# Side-chain swaps in a nanobody against 6,7-dimethyl-8-ribityllumazine synthase

The target is bacterial 6,7-dimethyl-8-ribityllumazine synthase.

Target sequence: MNNVLIVHTSWYENYISQMIKVSSKILNNDFKFSIAKAPGAIELAALAKNKLSKNDFVGVIFMGIIIRGETSHYDLVTQETFRSIGSLAENYCDIAIINNVLCVENEKQLIERLEKNTKNNTNALINLIDEKSD

Starting nanobody, numbered sequentially rather than by an antibody scheme: QVQLQESGGGLVQPGGSLRLSCAASGFTFSESIMYWVRQAPEKGLEWVSTIFYEGGGTYYKDSVKGRFTVSRDNAKNTLYLQMNSLKPEDAAQYYCATNGDDDTLFEYRGQGTQVTVSS

Computed backbone of the complex, before any changes:
């Protein structure tokens, strides 16, 4: 069974659990998945690297929420999060790695984008797994 | 038919504890996402906790995190909520819930069990 790792932040768990529900439904018949919880967005890539060193996964999807009005140093947190996930993806090039960390101005944007972005990124993960399996 | 029945509510003092149970039948409990939600008088339904099937974990409203623990026993088709350090704002009718066939959130709920916190 192909195993996918979901690595998510611990803020806004009502919305994080909704992301997981969306992704798990799409993955359910073809993939097993595992969960890792990080304290915040900056810790996501390092936690994923730790899990990848211990188990085999065909894919990783990151889930998180960063809201400008509620996150001190919003620009720094978003920039480092995306940099570190990008670095991980390049270093683990045989593994499909997709970023579903939503960086929004407010909760209204989050609600509007959550389901669509998570569906699109979960499908992107599946497509990238296929591309890398050949 | 989906059936959910909550029990274990009662009257406790602030700082007290209660353990709620939810007996489930009429669906594949072990493969279902289960929820605890609550409703105070004249207020809307408020999400409290989510528990996934195997591998997916548990999730909590921020104000109850560290105080409440959701768990499940798939052999007994039973969902639990351990509530510690209860506060007056936790007083509500508590329901266990699951989604409908089309993933409509909280479509099925039981009749609920009352939690009252007073000194």
């Amino acid at each position: 069974m192909n195993n996918v790792l979901i690595v998510h932040t611990s803020w806004y768990e009502n919305y994080i659990s909704q992301m997981i529900k969306v992704s798990s439904k799409i993955l359910n018949n073809d993939f097993k998945f595992s969960i890792a919880k990080a304290p915040g967005a900056i810790e996501l890539a390092a936690l994923a690297k730790n899990k990848l060193s211990k188990n085999d996964f065909v894919g990783v999807i990151f889930m998180g929420i960063i809201i400008r009005g509620e996150t001190s140093h919003y620009d720094l947190v978003t920039q480092e999060t995306f940099r570190s996930i990008g670095s991980l993806a390049e270093n683990y090039c045989d593994i499909a790695i997709i970023n579903n960390v939503l960086c929004v101005e407010n909760e209204k944007q989050l609600i509007e984008r959550l389901e669509k972005n998570t569906k699109n990124n979960t499908n992107a993960l599946i497509n990238l797994i296929d591309e890398k399996s050949d | 038919q989906v059936q959910l029945q909550e029990s274990g509510g009662g009257l406790v003092q602030p700082g007290g504890s209660l353990r709620l149970s939810c007996a489930a039948s009429g669906f594949t409990f072990s493969e279902s996402i289960m929820y605890w939600v609550r409703q105070a008088p004249e207020k809307g339904l408020e999400w409290v906790s989510t528990i996934f099937y195997e591998g997916g974990g548990t999730y909590y409203k921020d104000s109850v995190k560290g105080r409440f623990t959701v768990s499940r026993d798939n052999a007994k088709n039973t969902l639990y909520l351990q509530m510690n350090s209860l506060k007056p704002e936790d007083a509500a009718q508590y329901y266990c819930a699951t989604n409908g066939d089309d993933d409509t959130l909280f479509e099925y709920r039981g009749q609920g069990t009352q939690v009252t916190v007073s000194s």

All structures and outcomes here are computed predictions rather than measurements, and real binding may differ.

## Y to F at position 53

Does swapping Y to F at position 53, in the binder's CDR2, raise binding?

Result: It doesn't; predicted binding is about flat. Either ring only grazes target S24, which suggests that the hydroxyl has little to do here. The starting sequence remains the working design.

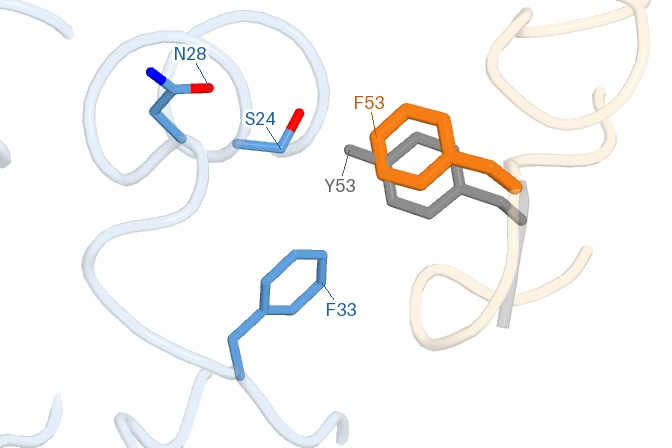
Y to F at position 53, with the old side chain in gray, the new one in orange, and target S24, N28 and F33 in blue. Dashes in these pictures mark polar contacts in a single prediction; the discussion ignores those that don't recur across predictions.

## L to F at position 105

Does L to F at position 105, in CDR3, hurt binding?

Result: Yes, it is predicted to hurt. L105 only brushes target K21, whereas F rests against target Q18 and K21, and binder D103 gains a backbone hydrogen bond to K21. These added contacts do not explain the loss, and the swap is dropped.

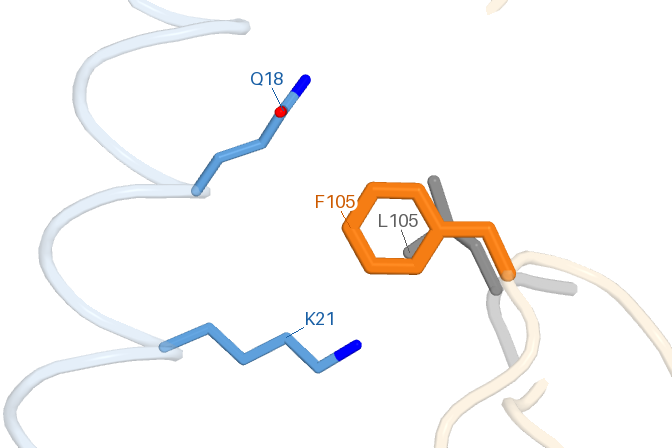
L to F at position 105, beside target Q18 and K21.

## Y to H at position 59

What does Y to H at position 59, in CDR2, do to binding?

Result: Modelled binding becomes much weaker. Y59 lies against target H8, E13, S17, I20 and K37, spanning helix and strand residues. With H, the binder cannot be placed reliably. The smaller, more polar ring probably cannot cover the same surface.

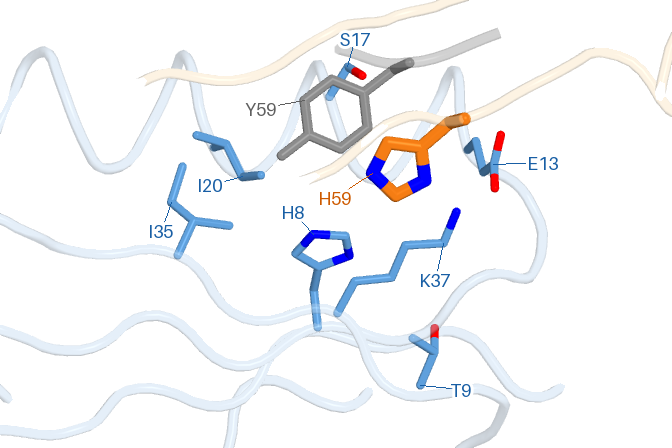
Y to H at position 59, among target residues including H8, E13, S17, I20 and K37.

## I to Y at position 33

How does the variant with I to Y at position 33, in CDR1, bind compared with the working design?

Result: It is predicted to bind far more weakly. Binder I33 leans on target K21, whose long hydrocarbon stem suits an aliphatic neighbour. The variant has no dependable bound arrangement, perhaps because a large, rigid ring crowds this spot.

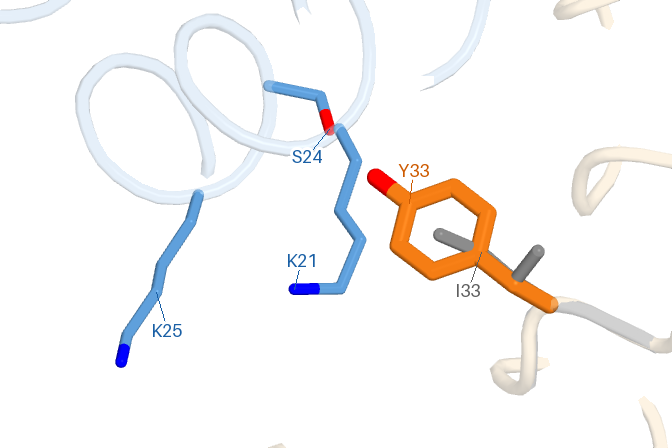
I to Y at position 33, laid onto the earlier design's pose, with target K21, S24 and K25.

## F to L at position 52

How would you rate F to L at position 52, in CDR2: helps, hurts, or neutral?

Result: It hurts badly in the prediction. F52 sits against S17, I20 and K21 on the target helix, and with L no convincing complex emerges. Since L is also hydrophobic, the size and flat shape of the ring appear to matter.

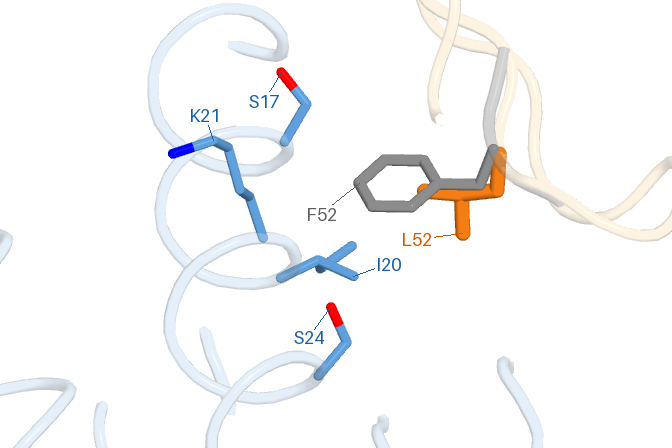
F to L at position 52, overlaid on the earlier design's pose, with target S17, I20, K21 and S24.

## Y to T at position 35

Would Y to T at position 35, in CDR1, be likely to compromise the binder's hold?

Result: Yes, the hold is expected to loosen. Binder Y35 makes only glancing contact with target K21, yet with T the binder's placement becomes uncertain. So slight a contact does not explain this, though the ring might support neighbouring binder residues.

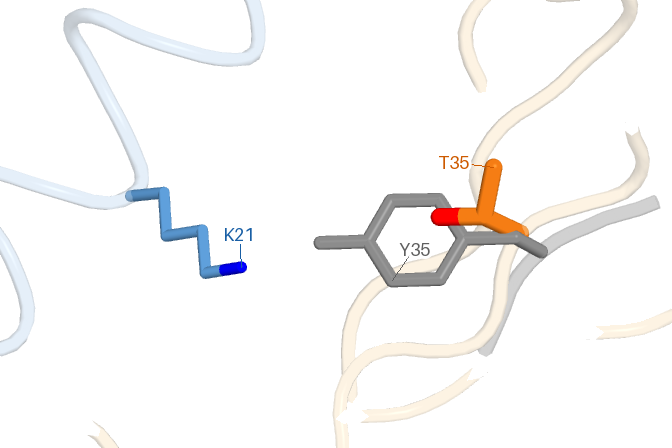
Y to T at position 35, near target K21.

## F to D at position 52

Does F to D at position 52, in CDR2, strengthen binding?

Result: It doesn't; it sharply lowers predicted binding. The ring's fit against target S17, I20 and K21 gives way to an unsettled complex. D could in principle pair with K21, but a short, charged side chain is probably a poor cover for hydrophobic I20.

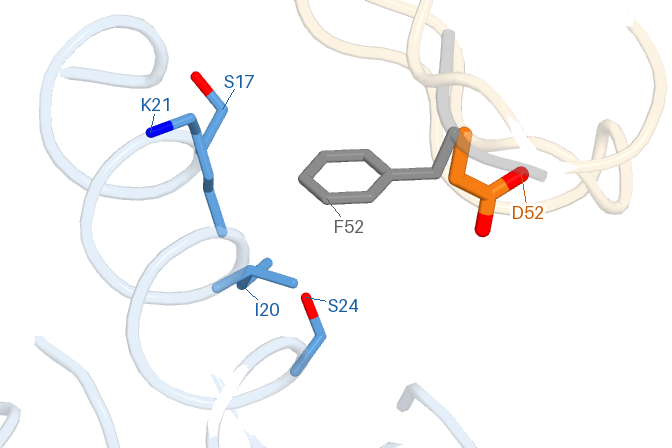
F to D at position 52, laid onto the earlier design's pose, with target S17, I20, K21 and S24.

## F to Y at position 52

Does F to Y at position 52 harm binding?

Result: Yes, computed binding suffers greatly. Y keeps the ring that meets target S17, I20 and K21, yet the variant finds no reliable position on the target. Being aromatic is apparently not enough. The added hydroxyl may lack room, or may be buried without a partner.

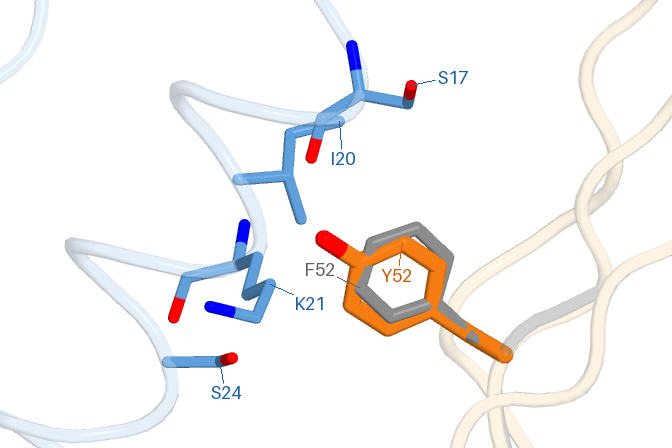
F to Y at position 52, superimposed on the earlier design's pose, with target S17, I20, K21 and S24.

## F to M at position 52

What consequence does F to M at position 52 have for binding?

Result: Predicted binding becomes far weaker. Where F rests on target S17, I20 and K21, M yields no trustworthy structure from which to read contacts. A flexible hydrophobic chain seems a poor substitute for a rigid, flat face, and F52 stays.

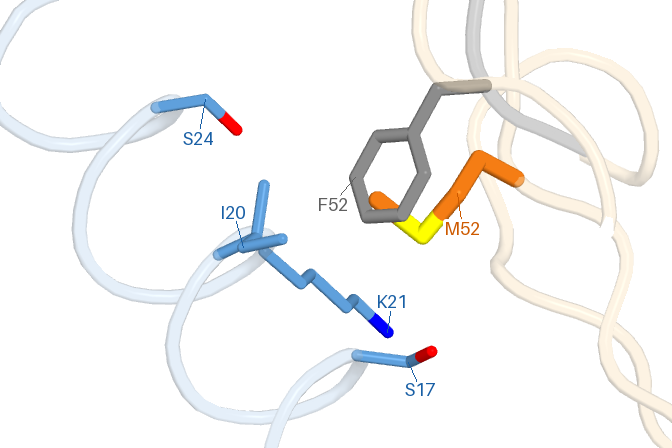
F to M at position 52, beside target S17, I20, K21 and S24.

## G to W at position 55

How does the variant with G to W at position 55, in CDR2, compare with the working design?

Result: It is predicted to bind more tightly. With no side chain, G55 scarcely reaches target F33 and I35. W settles against both of these strand residues and against target I20 on the helix. Its broad ring probably buries a hydrophobic patch that G leaves open. W55 joins the working design.

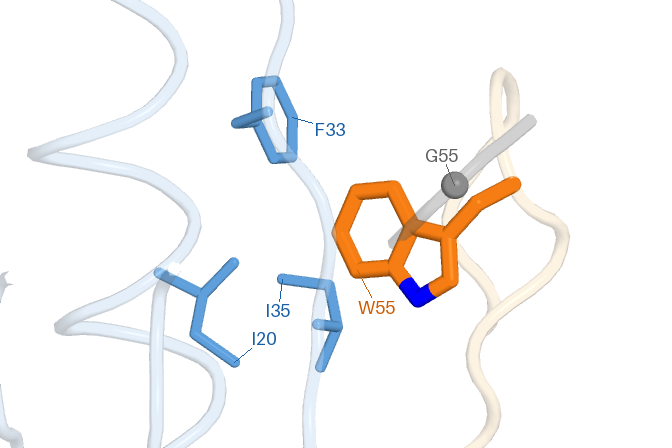
G to W at position 55, with target I20, F33 and I35.

## N to D at position 99

Is N to D at position 99, in CDR3, helpful, harmful, or neutral?

Result: Helpful, by the prediction. N99 is only marginally in contact with target K21, while D forms a salt bridge with it. The two side chains are nearly the same size, so the negative charge is the likely source of the gain. The working design now carries W55 and D99.

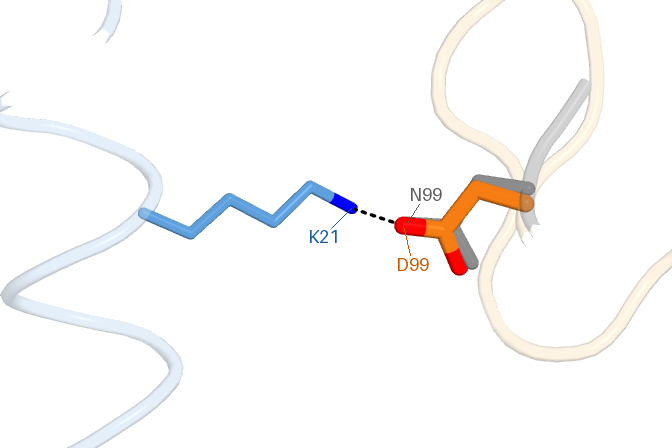
N to D at position 99, with target K21.

## Y to F at position 59

Would Y to F at position 59, in CDR2, be likely to loosen the binder's grip?

Result: Yes, a weaker grip is expected. In the current working design, Y59 hydrogen-bonds to target H8 as well as lying against H8, E13, S17, I20 and K37. F keeps most of that packing but loses the hydrogen bond and the K37 contact. This hydroxyl appears useful, unlike the one at binder position 53, and Y59 stays.

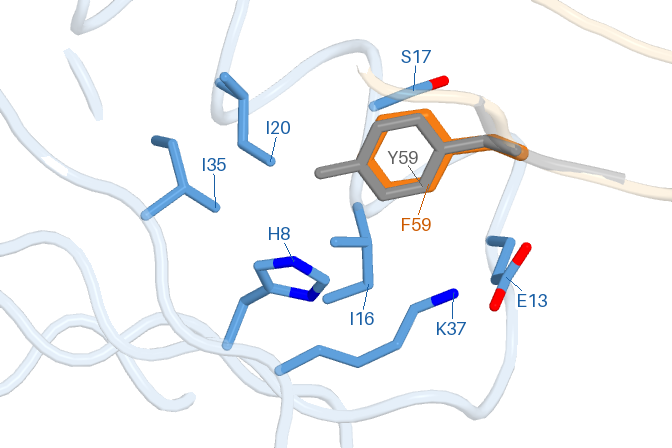
Y to F at position 59, among target residues including H8, E13, S17, I20 and K37.

## Y to N at position 59

Does Y to N at position 59 improve binding?

Result: It doesn't; modelled binding falls steeply. Y59 supplies the bond to target H8 and broad contact around it, whereas N leaves the binder without a well-defined placement. N can form hydrogen bonds but probably lacks the reach and surface. That F costs less than H or N suggests that the six-membered ring does much of the work.

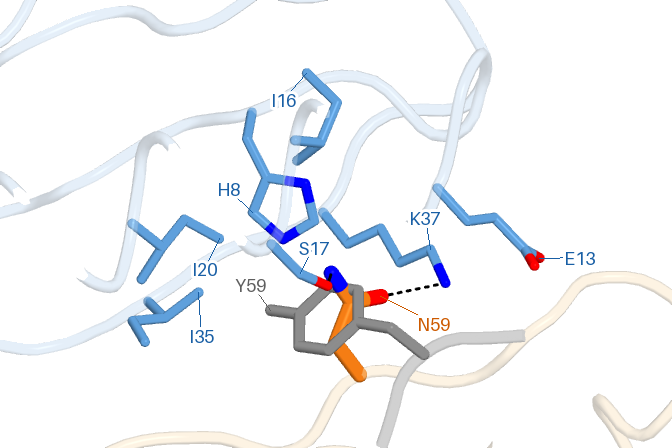
Y to N at position 59, with target residues including H8, E13, S17, I20 and K37.

## D to H at position 99

Does D to H at position 99, in CDR3, hurt binding?

Result: Yes, it is predicted to hurt severely. H still touches target K21, but the salt bridge is gone, and a new contact between binder L105 and target Q18 does not make up for it. Both N and the mostly neutral H fare worse than D, which points again to charge. D99 is retained.

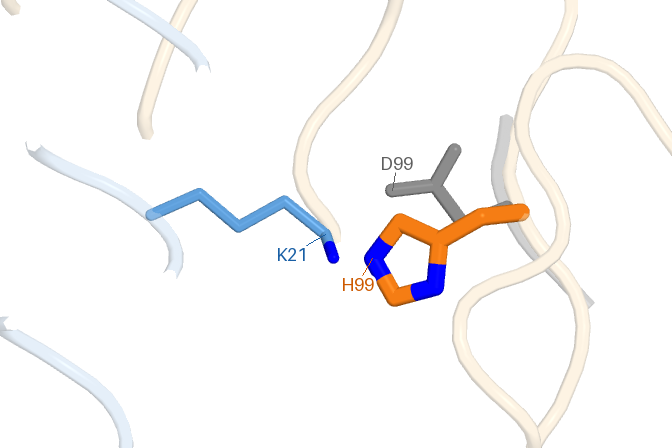
D to H at position 99, beside target K21.

## F to L at position 52, alongside W55 and D99

What happens to binding with F to L at position 52, now that the binder carries W55 and D99?

Result: Predicted binding becomes weaker. L keeps contact with target I20 but gives up S17 and K21. Elsewhere, binder W55 picks up target S24, while binder E54 loses target F33. The penalty is milder than for the same swap in the starting design, possibly because W55 and D99 together help hold the binder in place.

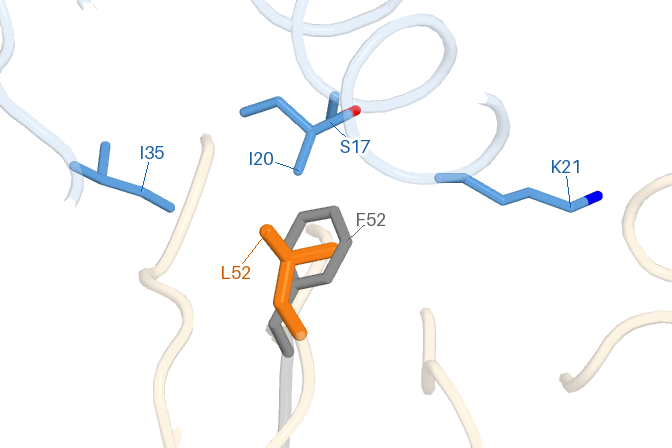
F to L at position 52, with target S17, I20, K21 and I35.

## F to N at position 52

Would F to N at position 52 be likely to compromise the hold on the target?

Result: Yes, the hold is expected to be far weaker. F meets target S17, I20 and K21, but N makes no consistent contact with the target. Binder Y59 also loses its hydrogen bond and packing with target H8, suggesting that F52 helps seat other parts of CDR2. The swap is not kept.

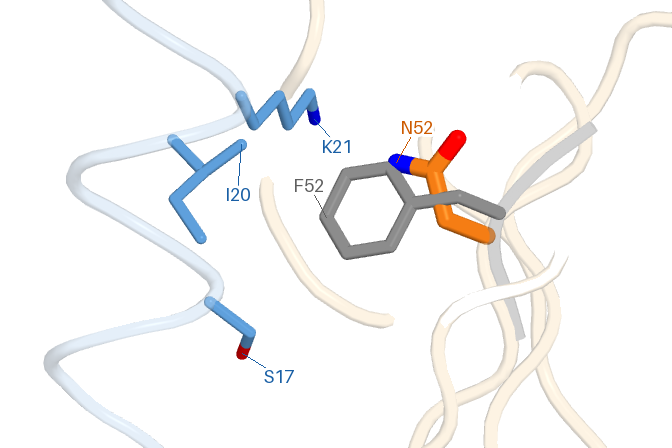
F to N at position 52, with target S17, I20 and K21.

## The final design

The best design overall combines G to W at position 55 with N to D at position 99. It is predicted to bind far better than the starting nanobody, with moderate confidence in the modelled interface.

Final sequence: QVQLQESGGGLVQPGGSLRLSCAASGFTFSESIMYWVRQAPEKGLEWVSTIFYEWGGTYYKDSVKGRFTVSRDNAKNTLYLQMNSLKPEDAAQYYCATDGDDDTLFEYRGQGTQVTVSS

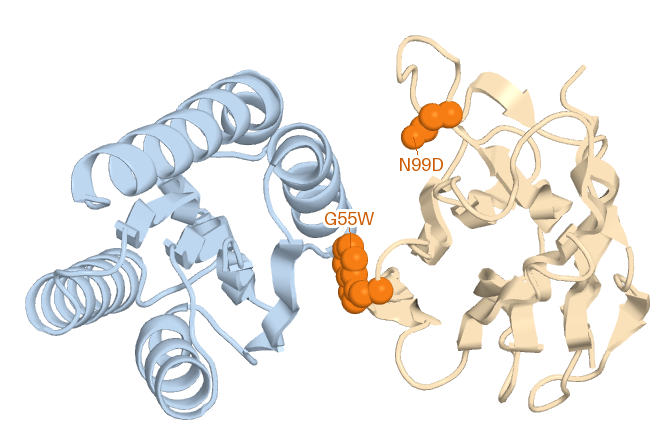
The whole final complex, with the target in pale blue, the binder in pale orange, and the side chains that differ from the start, W55 and D99, as orange spheres.

## What does this target want from a binder?

The predictions favor a particular set of aromatic side chains in CDR2, gathered around target I20. Binder position 52 does best with F, lying against the helix at target S17, I20 and K21. Position 59 does best with Y, which combines broad packing with a hydrogen bond to target H8. Position 55 benefits from a large hydrophobic W that covers target I20, F33 and I35.

They also favor negative charge in CDR3 facing the helix's positive side chains, most clearly binder D99 against target K21. Binder D103 forms a similar salt bridge with target K25. Further modelled contacts come from binder K65, which pairs with target E13, from binder W47 against target E13 and N14, and from backbone hydrogen bonds linking binder T58 to target K37 and binder Y60 to target E13. Of these positions only 99 is varied, so the importance of the others is untested.

The predictions argue against replacing binder F52, even with a close relative, and against shrinking Y59, removing its hydroxyl, or giving up the charge at 99. Around target K21, they prefer the binder's I33 to Y, Y35 to T, and L105 to F, while position 53 accepts either Y or F. Added bulk appears to pay where there is open hydrophobic surface to cover, as at position 55, but extra contacts alone do not ensure better predicted binding.